Mutating a minibinder against a Chromatiaceae response regulator receiver protein

The target is a response regulator receiver protein from Chromatiaceae, possibly a single domain of it. The binder is a helical minibinder of 72 residues.

Target sequence: MAKLILIDDEDLVRYSLAKVLRKAGHEVIEAENGSHLMSTLEHESPDLIITDLIMPEQDGLGVLFDLRQAGSDIPVIAISGGGRLVDESFLDVALDMGAKAVLEKPFTNERLLAEIDRLL

Starting binder: MTFDEYLKMKEEETAKKRPEYAGIIRRFRKSYRKHRRVILESGGEIPEEEAKEDLERSKRDLAIILKFIESQ

The site on the target includes hydrophobic helical residues (Leu61, Phe65, Phe90, Val93, Met97), polar ones beside them (Arg68, Gln69, Asp92, Asp96), and the loop residues Ile54, Asp59, Arg84, Leu85 and Asp87. The binder faces it with its second and third helices. All structures and outcomes here are computed, and none has been checked by experiment. Each candidate mutates the reference, the best binder so far, and is compared with it.

R60A, in the binder's third helix, is predicted to destabilize the complex. Arg60 only grazes the target's Pro56, yet with alanine the binder cannot be placed reliably. So faint a contact does not explain the loss. The starting binder remains the reference.

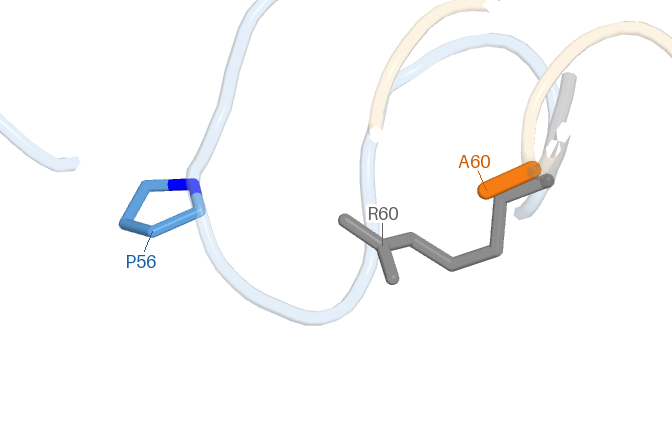
R60A near the target's Pro56, with the old side chain gray, the new one orange and target residues blue. These views use one predicted model apiece and draw its polar contacts as dashes; a bond that most other predictions lack is treated as absent in the text.

I24E with I64L is predicted to destabilize the complex greatly. In the reference, Ile24 of the second helix rests against the target's Asp96, and Ile64 of the third against its Leu61 and Phe65. The candidate has no dependable binding mode. Glutamate may repel Asp96 and leucine may fit the hydrophobic surface differently, but the effects cannot be separated. Both are dropped.

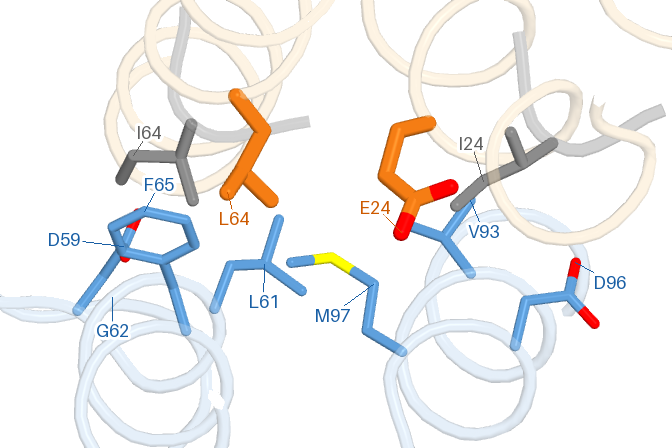
I24E and I64L, laid onto the earlier design's pose, with target residues including Leu61, Phe65 and Asp96.

For S58R, the prediction is a more stable complex. Ser58, in the third helix, has no lasting contact with the target, while arginine reaches far enough to brush its Leu85 and Phe90. The binder's His35 also gains a hydrogen bond to the backbone of the target's Val86, so the longer side chain may help settle the binder against this loop. The candidate becomes the reference.

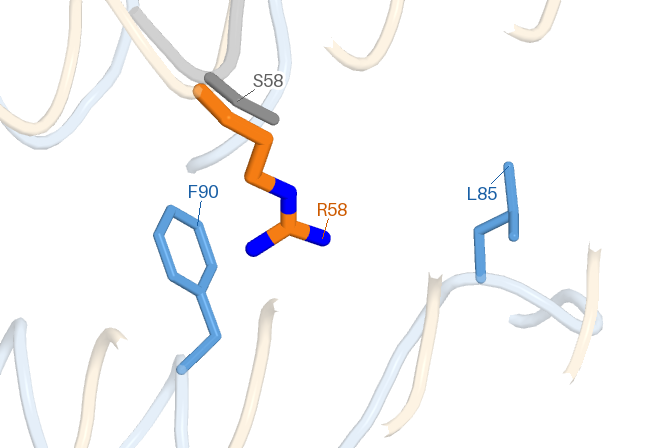
S58R with the target's Leu85 and Phe90.

Together, R27L and K34R in the second helix are predicted to destabilize the complex. Leu27 keeps the contact that Arg27 makes with the target's Asp92 but loses the salt bridge to Asp96. Arg34 stays against the target's Asp87, as lysine does, and adds a salt bridge there. The lost charge pair may matter more than the new one, though neither mutation is tried alone. Neither is kept.

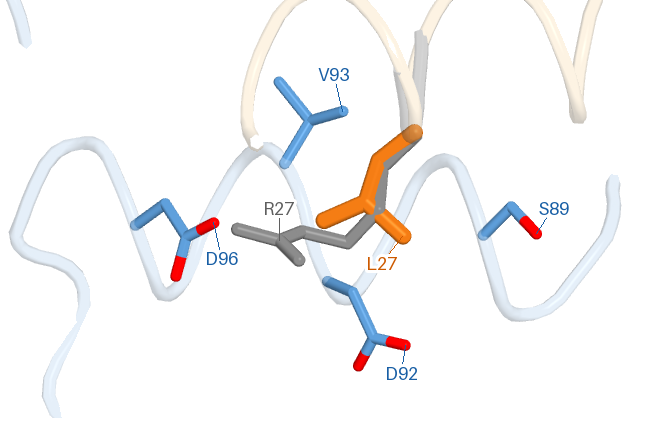
R27L with the target's Ser89, Asp92, Val93 and Asp96.

K34H with I46W leaves predicted stability about the same. His34 still lies against the target's Asp87, while tryptophan, in the loop before the third helix, gives up Ile46's contact with the target's Arg84. The binder's His35 loses its hydrogen bonds to the backbone of Leu85 and Val86, and its Ile39 leaves Leu85. These losses have surprisingly little net effect, and the reference stays.

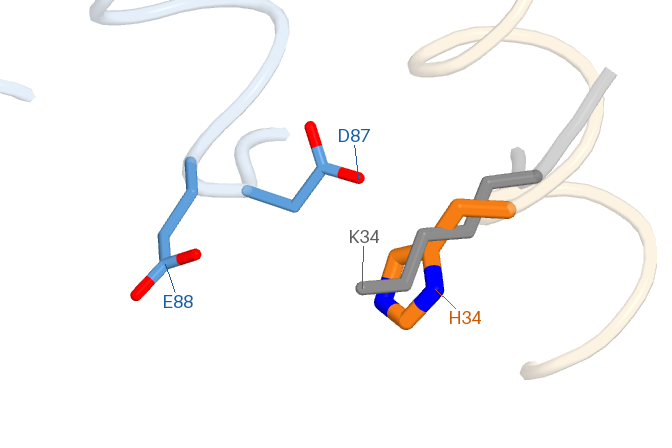
K34H with the target's Asp87 and Glu88.

R27K is predicted to stabilize the complex. Lysine preserves both the contact with the target's Asp92 and the salt bridge to Asp96, and now also lies closely against Asp96. A positive charge suits this acidic patch, and the slimmer side chain may fit it better. Lys27 is carried forward.

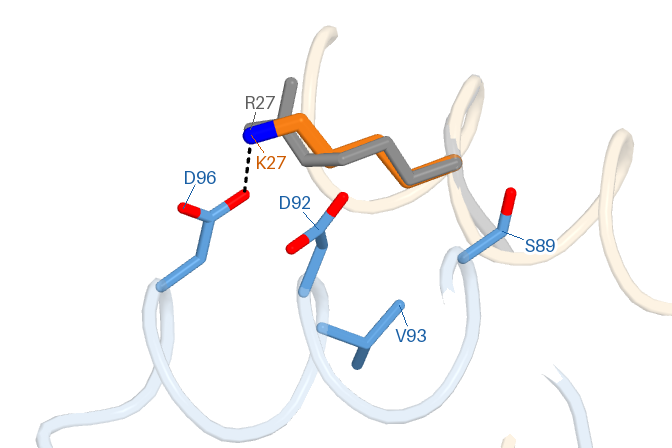
R27K with the target's Ser89, Asp92, Val93 and Asp96.

F28L combined with E45I brings a large predicted destabilization. In the reference, Phe28 of the second helix meets the target's Phe90, and the loop residue Glu45 lightly touches its Arg84. After mutation, the binder's position is uncertain. Losing the aromatic pairing is a plausible cause, but removing an acid near Arg84 could contribute. The reference is unchanged.

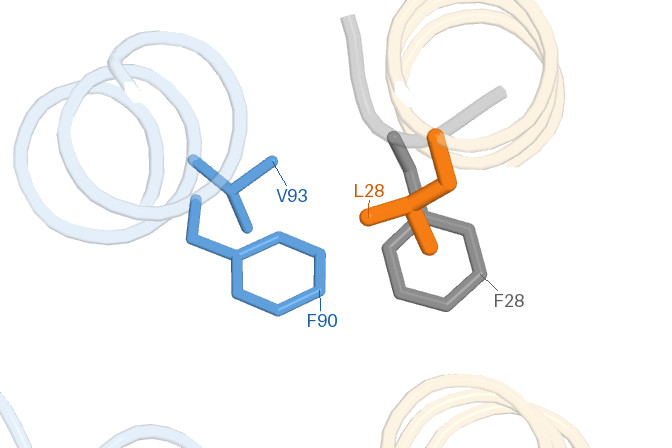
F28L with the target's Phe90 and Val93.

The pair V38E and D61Q is predicted to stabilize the complex. In the third helix, the binder's Asp61 touches the target's Leu61 but sits close to the like charge of Asp59. Glutamine removes that charge, keeps the Leu61 contact and reaches the target's Phe90. In the second helix, position 38 trades a faint contact with the target's Leu85 for one with Arg84. Relief of repulsion seems the likelier explanation, although it is not isolated. Both mutations enter the reference.

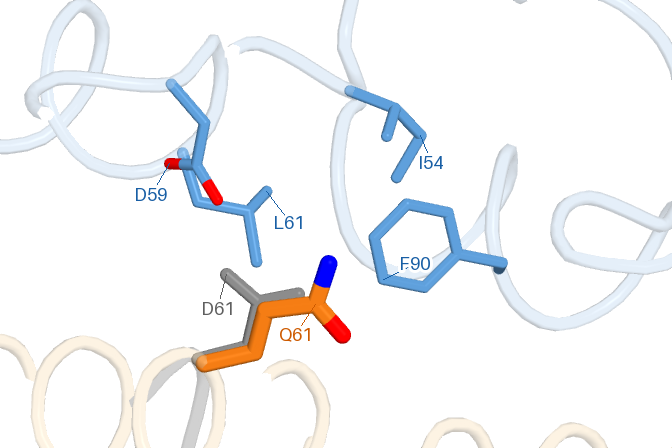
D61Q with the target's Ile54, Asp59, Leu61 and Phe90.

With F68N and S71A, near the end of the third helix, the complex is predicted to be far less stable. The binder's Phe68 lies against the target's Phe65, Arg68 and Met97. Asparagine still touches Phe65 and Met97 and hydrogen-bonds to Arg68, but offers much less nonpolar surface. Alanine cannot make Ser71's hydrogen bond to the target's Gln69. Either change could be costly, and both are discarded.

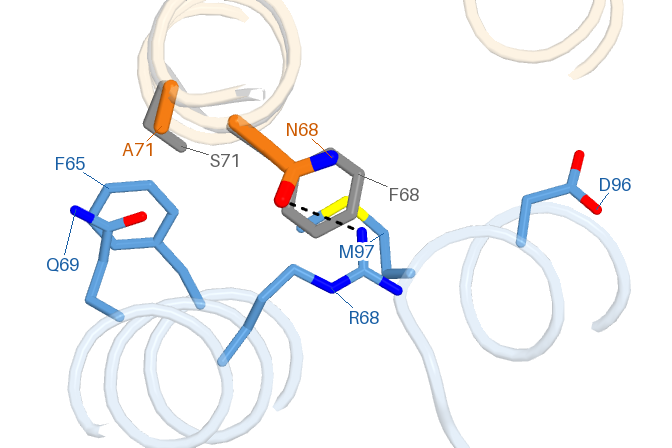
F68N and S71A with the target's Phe65, Arg68, Gln69, Asp96 and Met97.

T2D with H35Y is predicted to stabilize the complex. Position 2 makes no persistent target contact as either residue. In the second helix, Tyr35 lies against the target's Arg84 and Leu85 as histidine does, but lacks the hydrogen bond to the Arg84 backbone that His35 makes in this reference. The larger ring may cover the loop better, though an indirect effect of Asp2 cannot be excluded. This candidate is the new reference.

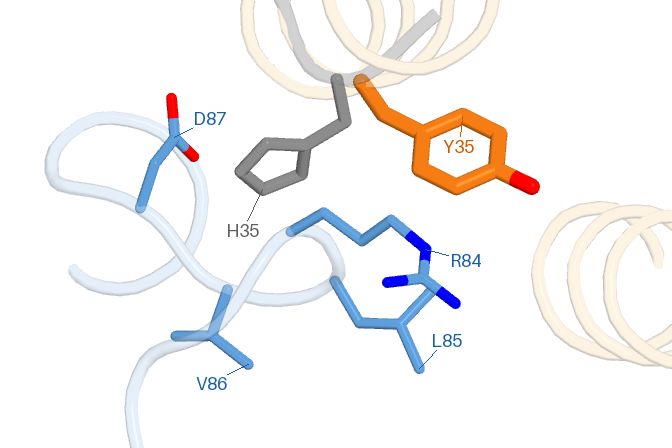
H35Y with the target's Arg84, Leu85, Val86 and Asp87.

E50D, in the third helix, makes little difference to predicted stability. Glu50 runs alongside the target's Arg84 and forms a salt bridge with it, whereas the shorter aspartate only skims it. The bridge appears dispensable, but the reference keeps Glu50.

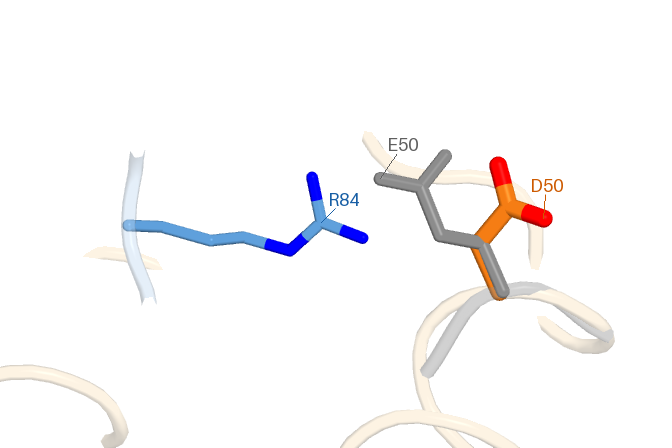
E50D with the target's Arg84.

E50Q also leaves the predicted stability essentially unchanged. Glutamine holds no regular contact with the target, and the binder's Asp54 loses its own salt bridge to Arg84. These charge pairs may be worth little because water competes for them. The mutation is not adopted.

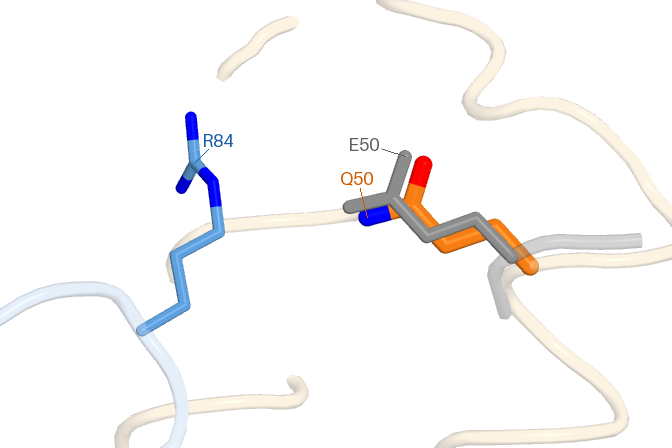
E50Q with the target's Arg84.

I65M is predicted to destabilize the complex. The binder's Ile65, in the third helix, touches the target's Leu61 and Val93, while methionine retains only Val93. The branched side chain seems to fill this hydrophobic space better than a flexible, linear one. Ile65 stays.

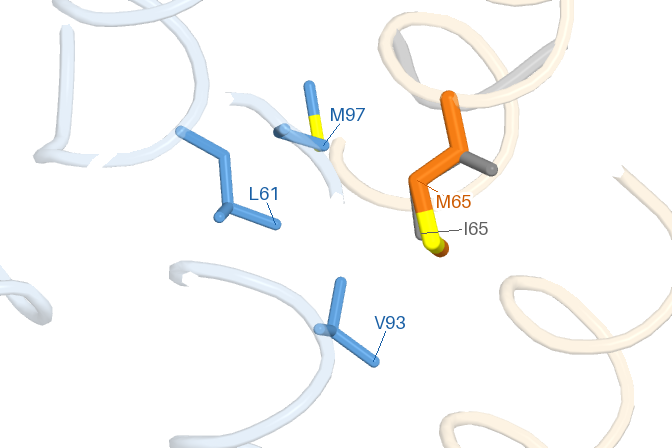
I65M with the target's Leu61, Val93 and Met97.

R58D lowers the predicted stability of the complex. In the current reference, Arg58 lies against the target's Leu85 and hydrogen-bonds to its backbone. Aspartate exchanges this for a salt bridge to Arg84. The binder's Lys27 gains contact with the target's Ser89, but Tyr35 leaves Leu85, Ile46 leaves Arg84, and Glu50 loses its salt bridge. As with serine, a short side chain appears less able to hold the loop. Arg58 is retained.

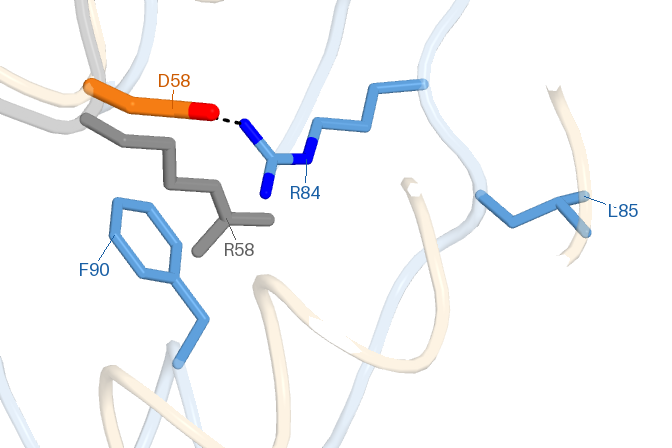
R58D with the target's Arg84, Leu85 and Phe90.

Q61N is predicted to destabilize the complex. Like Gln61 in the reference, asparagine hydrogen-bonds to the target's Asp59 and touches its Leu61 and Phe90. It also presses against Asp59, as does the binder's Arg57, which forms a new salt bridge there. These added contacts do not explain the result, though the shorter amide may be less comfortable in the helix. Gln61 stays.

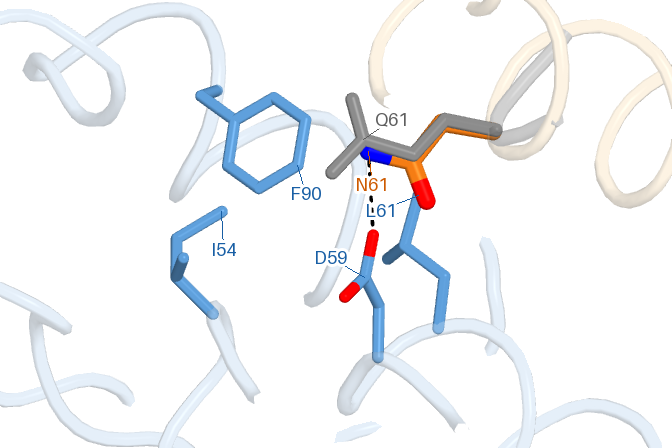
Q61N with the target's Ile54, Asp59, Leu61 and Phe90.

E50Y with K67R, both in the third helix, has no appreciable effect on predicted stability. Tyr50 loses the salt bridge and only brushes the target's Arg84, while Arg67 rests on its Phe65 as lysine does. The binder's Ile39 and Asp54 gain contact with Arg84, and Gln72 with the target's Arg68, but Tyr35 loses Leu85. The changes may offset one another, and the reference stands.

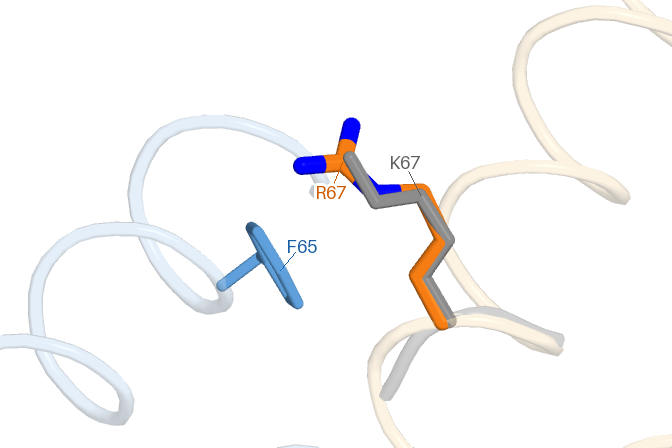
K67R with the target's Phe65.

The best design carries T2D, R27K, H35Y, V38E, S58R and D61Q. Its interface is modelled with confidence, and its complex is predicted to be far more stable than the starting one.

Final binder: MDFDEYLKMKEEETAKKRPEYAGIIRKFRKSYRKYRREILESGGEIPEEEAKEDLERRKRQLAIILKFIESQ

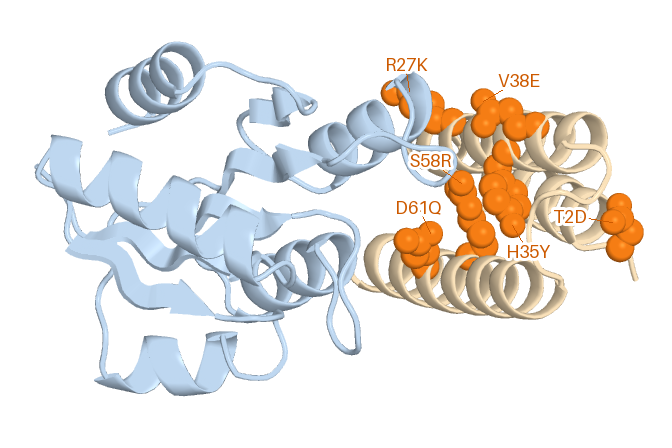
The final complex, with the target pale blue, the binder pale orange and side chains that differ from the start as orange spheres.

Against this target, the predictions favor close hydrophobic cover of its helices. The binder's Ile65 suits the target's Leu61 and Val93 better than methionine does. Binder residues Phe28 (on Phe90), Ile64 (on Leu61 and Phe65) and Phe68 (on Phe65 and Met97) look worth preserving, as do Ile24 and the hydrogen-bonding Ser71, although each was changed only as part of a pair.

Around that core, the predictions favor lysine at binder position 27 for the target's Asp92 and Asp96, and arginine at 58 to reach Leu85 and its backbone. Glutamine at 61 suits the boundary between the target's Asp59 and Phe90, and tyrosine at 35 is compatible with Arg84 and Leu85, though both arrived with other mutations. Position 50 is tolerant, and its salt bridge to Arg84 appears optional.

The predictions argue against placing acids beside the target's Asp59 or Asp96, shrinking the aromatic side chains, shortening positions 58 and 61, or replacing Arg60 with alanine. An added salt bridge does not by itself make the predicted complex more stable.